The target is the flagellar assembly factor FliW from Clostridia.

Target sequence: MKFNTRDFGTLELPEEEILIFKQPLFGFEQYRRFALIHNADIGDGMVWLQSVDEPSLCFVLLDPDGLPGSFSPKLPDRVTELLGEGEYFCWVLCTIPENVRKATVNLKSPVLVNPQNASAAQIMLEQDYPVRFPLSREEATPC

Starting nanobody, numbered sequentially along the chain: DVQLVESGGGLVQPGGSLRLSCAASESIADVVFMAWYRQGPGEQRELVAVIISSGKTAYADSVKGRFTISRDNAKNMVYLLMSNLRPEDTAVYYCNRVNYTPWGQGTQVTVSS

Structure prediction before any mutation:
């Protein structure tokens, strides 16, 4: 499958690698087909979630294992109904404002991917995780 | 088009170890999912292990704790370290991008006393 992107030019990926969102991204329900794009130059735990239908629609996903503290999501039972059985990979949506020091991640609603069937969903957790968790905290006095 | 060549299979006794190698013809650094599959006699091909671009891994329950997938993007290699092998691990093992066709020839692993 060939598709245009604003930031990566024209890409070609096997159709089987295109993710189908069974539960769409909140606020973006009309966009269900996305590609994961990685560039080894920008960091180990980041991928782009690029719409294959809208070239300018792209999200930044972060691997939550690199975050300080403990993130241990308990997935609702319906996730198996949406994505099928197996192990899932989990990313969190990153919001990067003009001041990158104020970047946040959404720990309340991670993005899950079942690589075996290329299915994906954004799932709201029942646990009390923050929607805007800071990536860089303003530190108290260094001492 | 990336070509993938599996190697490192062989005959091994139960409890033994093998390291499978997968050589890619082009860079895999930007490939998000790399995987090992296996197909036993008369069985369907099954996913054994997955490694993503961040290095995070997932395993089939039948191999968890015994097998370790790894990738070396600088060498364009994917590995499967198999330990404490059992007769039921006997299969042809394939390396691939997840959900990608075509398949390589694979490498035979036979676990027999």
């Amino acid at each position: 499958m060939k598709f245009n992107t604003r930031d990566f030019g024209t890409l070609e990926l096997p159709e089987e690698e295109i993710l189908i969102f069974k539960q769409p991204l909140f606020g973006f329900e009309q966009y269900r087909r996305f590609a994961l794009i990685h560039n080894a130059d920008i960091g180990d735990g980041m991928v782009w979630l690029q719409s294959v239908d809208e070239p300018s629609l792209c999200f930044v996903l972060l691997d939550p294992d690199g975050l300080p503290g403990s993130f241990s999501p308990k997935l609702p039972d319906r996730v198996t109904e949406l994505l099928g059985e197996g192990e899932y990979f989990c990313w969190v949506l990153c919001t990067i404002p003009e001041n990158v020091r104020k970047a946040t991640v959404n720990l309340k609603s991670p993005v899950l991917v079942n690589p075996q069937n290329a299915s994906a969903a954004q799932i709201m957790l029942e646990q009390d995780y923050p929607v805007r968790f800071p990536l860089s905290r303003e530190e108290a006095t260094p001492c | 088009d990336v070509q993938l060549v599996e190697s490192g299979g062989g005959l091994v006794q139960p409890g033994g170890s093998l390291r499978l190698s997968c050589a890619a013809s082009e860079s895999i650094a930007d490939v998000v999912f790399m995987a090992w599959y296996r197909q036993g006699p008369g069985e369907q091909r099954e996913l054994v292990a997955v490694i993503i671009s961040s290095g995070k891994t997932a395993y089939a329950d039948s191999v968890k704790g015994r097998f370790t997938i790894s990738r070396d993007n600088a060498k364009n290699m994917v590995y499967l370290l198999m330990s404490n092998l059992r007769p039921e691990d006997t299969a042809v093992y394939y390396c691939n991008r997840v959900n990608y066709t075509p398949w390589g020839q694979g490498t035979q692993v036979t676990v027999s006393s």

Every structure and binding outcome here is a computer prediction, and none has been measured.

In CDR2, the binder's Ser54 hydrogen-bonds to the target's Asp63. What does S54R do beside this acidic residue?

Prediction: A large loss, and the model can no longer place the binder reliably. Arginine complements aspartate in charge, but it may be too long for a spot that serine fits.

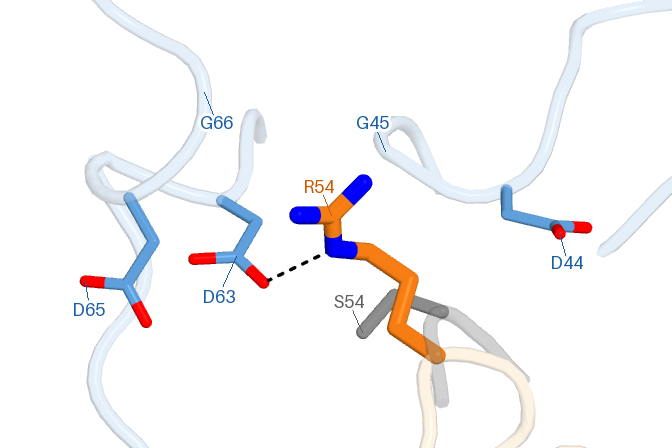
S54R near the target's Asp44, Asp63 and Asp65, with the old side chain in gray, the new one in orange and target residues in blue. The close-ups each come from a single predicted structure, whose polar contacts are dashed; the discussion ignores those that don't recur across predictions.

Farther along CDR2, Ala58 rests against the target's Glu87 and Phe89. How does A58P fare?

Prediction: It scores far below the running best, with no dependable binding geometry. Proline restricts the backbone and removes its amide hydrogen, which could distort this stretch of the binder.

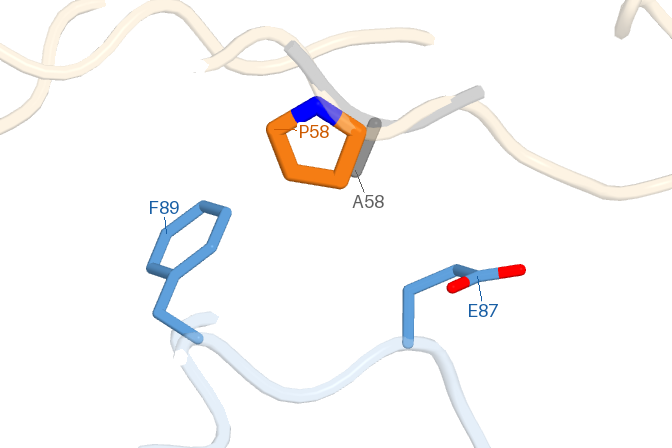
A58P beside the target's Glu87 and Phe89.

Tyr100 in CDR3 lies against the target's Pro14. Does Y100K change anything?

Prediction: The design scores about level, so tyrosine stays. Lysine still touches Pro14, perhaps through its hydrocarbon stem, but forms no salt bridge with the nearby glutamates. An aromatic ring seems dispensable for this contact.

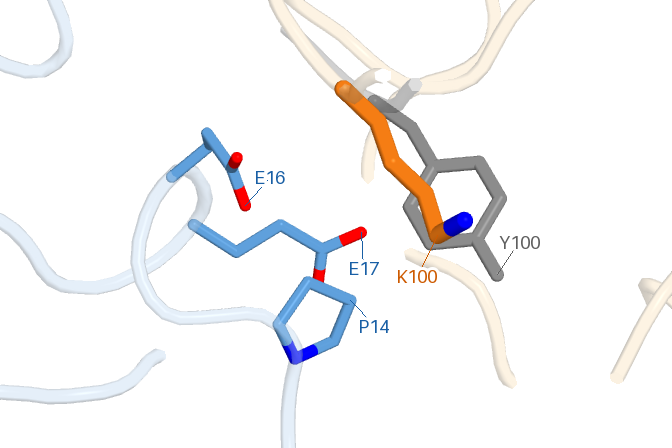
Y100K with the target's Pro14, Glu16 and Glu17.

Next door, the binder's Asn99 touches the target's Glu16 and hydrogen-bonds to the backbone of Pro115. What happens with N99L?

Prediction: The variant is predicted to bind more weakly, and its placement is uncertain. Leucine is close to asparagine in size but has no side-chain hydrogen-bonding groups, so the lost link to the target's backbone is a likely cause.

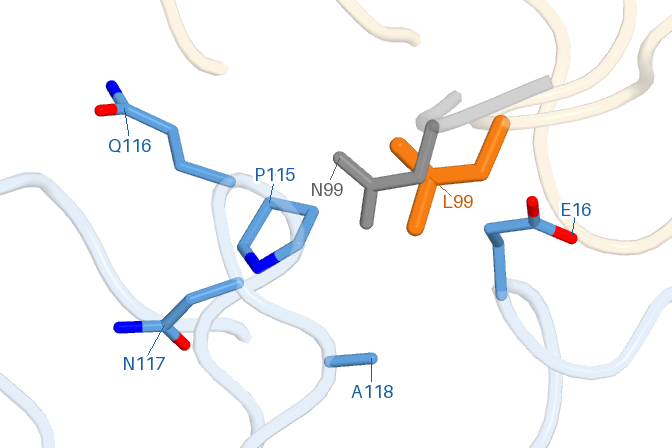
N99L near the target's Glu16, Pro115 and Gln116.

Phe33 in CDR1 sits among the target's Leu36, Phe89, Trp91 and Pro115. What should we expect from F33V?

Prediction: This is computed to be strongly unfavorable, and no trustworthy complex emerges. Valine is hydrophobic too, but it is probably too short to span the patch that the ring covers.

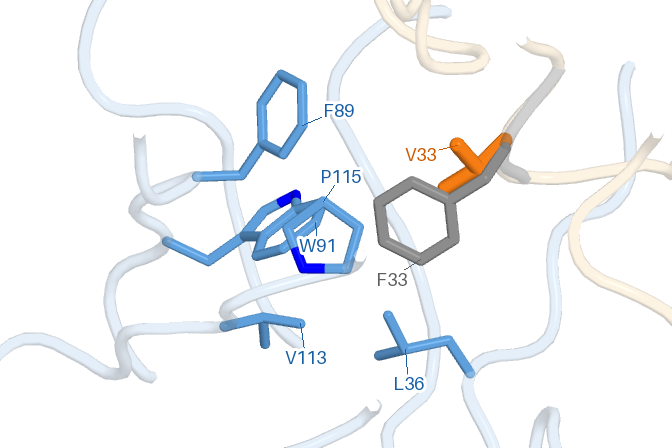
F33V, overlaid on the earlier design's pose, with the target's Leu36, Phe89, Trp91 and Pro115.

And what of F33Y, which adds a hydroxyl to the ring that meets that same nonpolar patch?

Prediction: Tyrosine scores below the running best, though less drastically than valine, and its pose is also in doubt. The hydroxyl may crowd the patch or be buried without a partner. Together, these rounds suggest a need for a large, wholly nonpolar side chain.

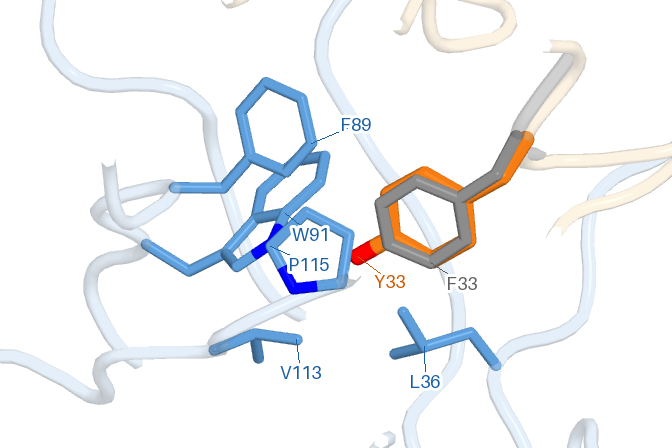
F33Y among the target's Leu36, Phe89, Trp91 and Pro115.

Back at the binder's Ala58, what follows when A58G removes the methyl group that meets the target's Glu87 and Phe89?

Prediction: A gain, and this design becomes the running best. Glycine only grazes those residues, while the binder's Phe33 now also reaches the target's Val113. Extra room or backbone freedom may let the binder settle better, which would fit the loss with rigid proline.

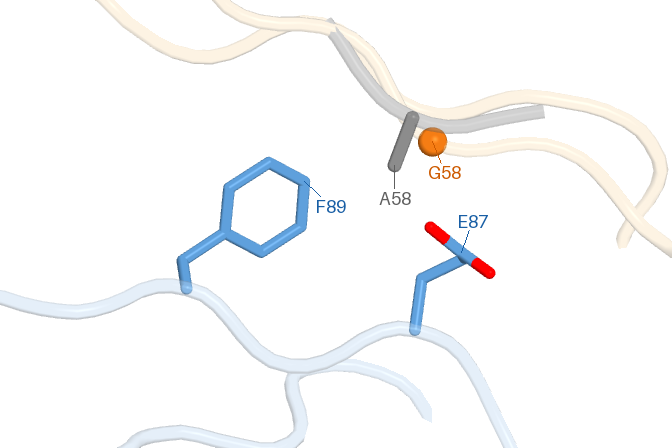
A58G next to the target's Glu87 and Phe89.

Ser53 in CDR2 touches the target's His38. How does the interface respond to S53F?

Prediction: The design is predicted to bind more tightly, and the substitution is carried forward. The ring keeps His38 and extends to the target's Asp44 and Val47. The binder's Ser54 trades its hydrogen bond with Asp63 for contact with Asp44, and Ile52 leaves the target's Trp91. The added nonpolar coverage apparently outweighs what is given up.

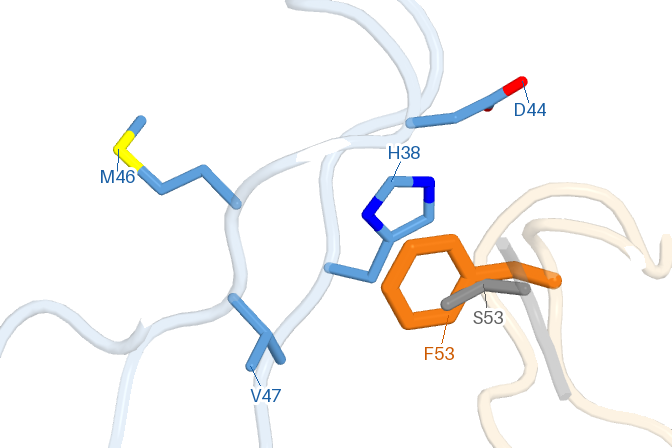
S53F with the target's His38, Asp44 and Val47.

Lys56 in CDR2 forms salt bridges with the target's Asp63 and Asp65 and leans on Phe89. Does K56R make a difference?

Prediction: There is no appreciable change, and lysine remains. Arginine retains the Asp63 bridge and the Phe89 contact, but exchanges the Asp65 bridge for a hydrogen bond to the backbone of the target's Cys90. The trade seems roughly even.

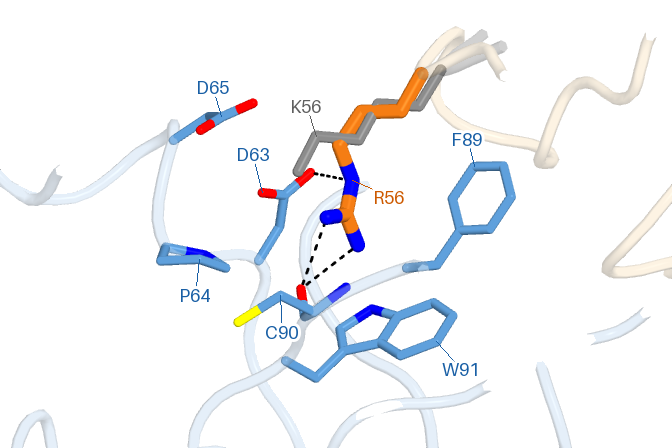
K56R near the target's Asp63, Asp65, Phe89 and Cys90.

The binder's Tyr100 still lies on the target's Pro14. What does Y100W bring?

Prediction: Tryptophan scores above the running best and is adopted. It touches the target's Glu17 as well as Pro14, and the binder's Asn99 gains a hydrogen bond to the backbone of Glu16. Since lysine matched tyrosine, the advantage may come from the greater breadth of the indole ring.

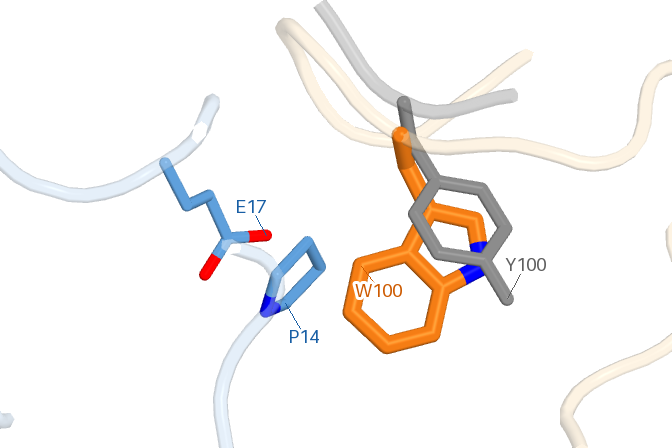
Y100W beside the target's Pro14 and Glu17.

Val32 in CDR1 contacts the target's Leu36. What comes of lengthening it with V32I?

Prediction: The result is essentially a tie, so valine is retained. Isoleucine keeps Leu36 and also reaches the target's His38, but that extra contact brings no evident benefit.

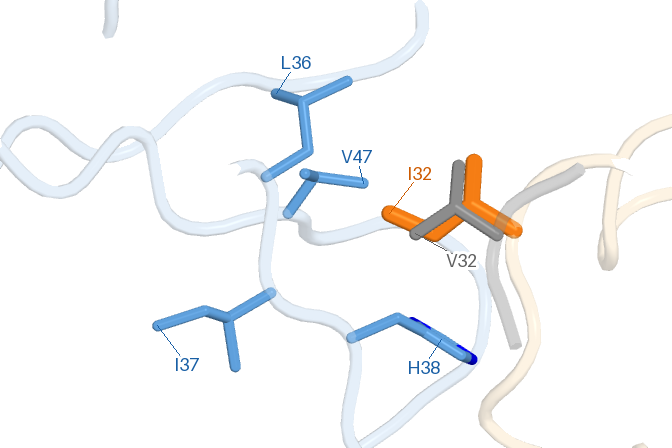
V32I with the target's Leu36, His38 and Val47.

The binder's Phe53 now covers the target's His38, Asp44 and Val47. How does F53N compare?

Prediction: It is predicted to bind much more weakly. Asparagine hydrogen-bonds to His38 and to the backbone of Asp44, and the binder's Ser54 recovers its bond to Asp63, yet the Val47 contact is gone. The new polar bonds probably do not repay the cost of shedding water and losing nonpolar coverage.

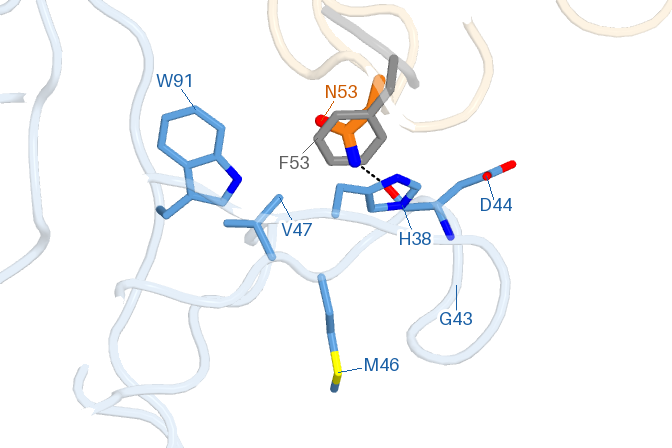
F53N near the target's His38, Asp44 and Val47.

The binder's Asn99 now hydrogen-bonds to the target's backbone at both Glu16 and Pro115. What is the effect of N99K next to that glutamate?

Prediction: The substitution is computed to be unfavorable. Lysine touches Glu16 without forming a salt bridge, and both backbone bonds disappear. As with leucine, the likely problem is the absence of asparagine's well-placed amide.

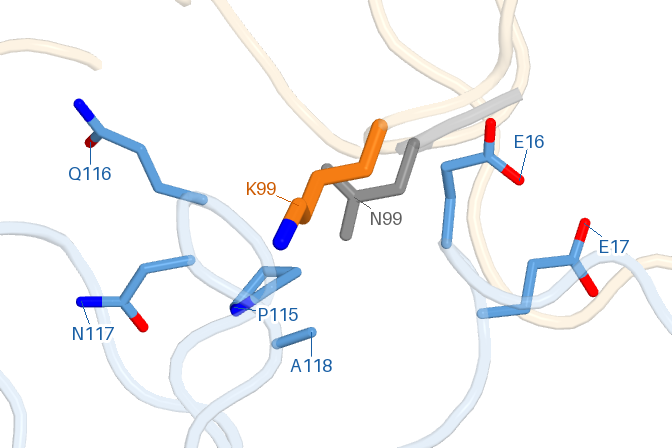
N99K with the target's Glu16, Glu17 and Pro115.

What if F53M puts a flexible chain where the binder's ring meets the target's His38, Asp44 and Val47?

Prediction: Methionine holds about even, and phenylalanine stays. The same target residues remain in contact. Set beside serine and asparagine, this suggests that nonpolar bulk reaching Val47 matters more than aromaticity.

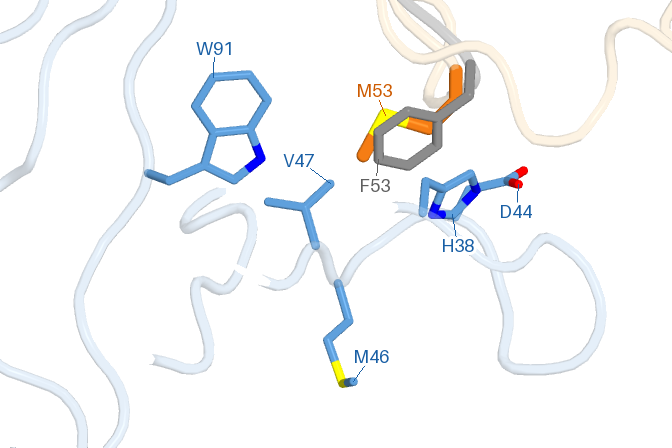
F53M against the target's His38, Asp44 and Val47.

Ile52 in CDR2 rests on the target's Phe89. Where does the smaller, more polar side chain of I52T leave the design?

Prediction: It is predicted to bind more tightly and takes over as the running best. Threonine still touches Phe89, and the only other change in contacts is that the binder's Ser54 leaves the target's Asp44. These contacts do not explain the gain.

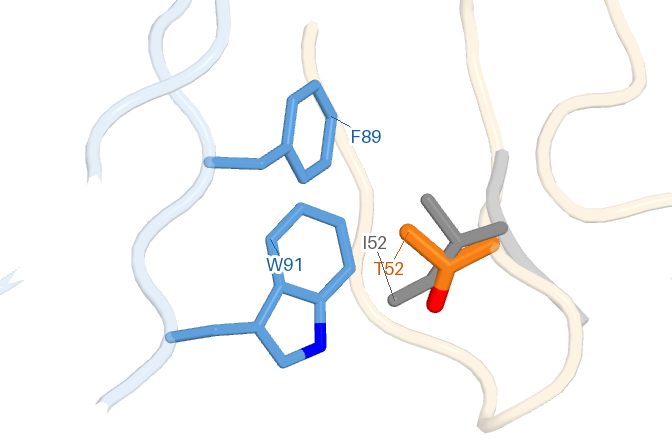
I52T near the target's Phe89 and Trp91.

The binder's Gly58 makes only glancing contact with the target's Glu87 and Phe89. What happens when G58L adds a side chain there?

Prediction: A loss relative to the running best. Leucine contacts the target's Glu87, Tyr88, Phe89 and Pro115, and the binder's Asp61 is no longer close to the like charge of Glu87. Both changes look helpful on paper. With glycine ahead of alanine too, a plausible reading is that bulk here hinders the seating of the binder as a whole.

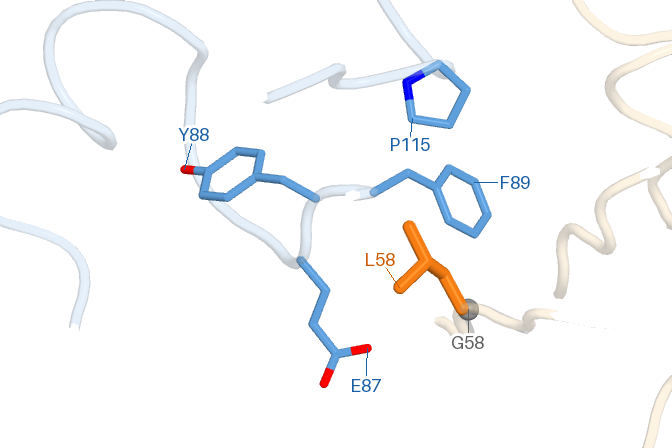
G58L with the target's Glu87, Tyr88, Phe89 and Pro115.

With Thr52 now in the binder, Val32 still touches the target's Leu36. How does V32I do in this setting?

Prediction: Again there is no real difference, and valine stays. Isoleucine reaches the target's His38, Val47 and Trp91 in addition to Leu36, a reminder that wider contact need not improve predicted binding.

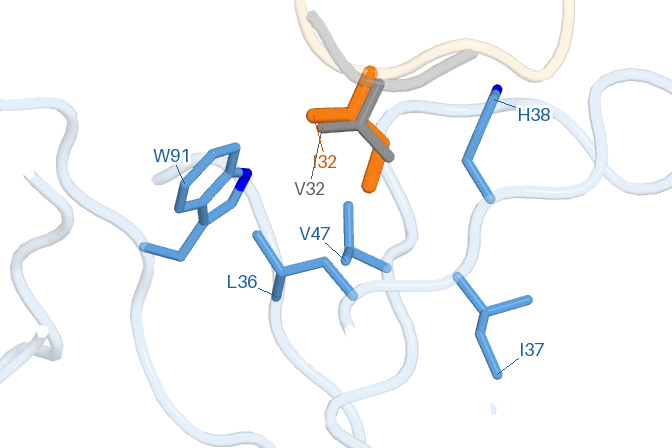
V32I among the target's Leu36, His38, Val47 and Trp91.

The best design overall carries I52T+S53F+A58G+Y100W. It is predicted to bind far more tightly than the starting nanobody, and its interface is modelled with confidence.

Final sequence: DVQLVESGGGLVQPGGSLRLSCAASESIADVVFMAWYRQGPGEQRELVAVITFSGKTGYADSVKGRFTISRDNAKNMVYLLMSNLRPEDTAVYYCNRVNWTPWGQGTQVTVSS

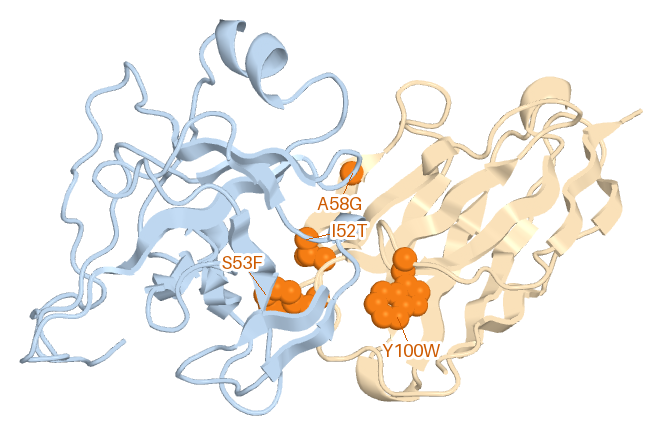
The whole final complex, with the target in pale blue, the binder in pale orange and the side chains that differ from the start as orange spheres.

What, then, does FliW want from a binder? The predictions favor phenylalanine at binder position 33, covering the target's nonpolar patch of Leu36, Phe89, Trp91, Val113 and Pro115. Beside it, they favor a sizeable nonpolar residue at 53, phenylalanine or methionine, against the target's His38 and Val47. Near the target's Phe89, smaller side chains do better, with threonine at binder position 52 and glycine at 58. At 32, valine and isoleucine serve equally well.

In CDR3, the predictions favor asparagine at 99 for its bonds to the target's backbone, and tryptophan at 100 against the target's Pro14. The target's acidic residues meet positive partners in the model. The binder's Lys56, for which arginine can stand in, pairs with Asp63 and Asp65. Its Lys64 pairs with Glu87 and its Arg97 with Glu17, although neither of these positions is tested.

The predictions argue against shrinking Phe33 or giving it a hydroxyl, placing a small polar residue at 53, and putting proline or bulk at 58. They also discourage replacing Asn99 with leucine or lysine, or Ser54 with arginine. A nearby acid on the target is not reason enough to add a positive charge, because the fit of the side chain appears to matter more.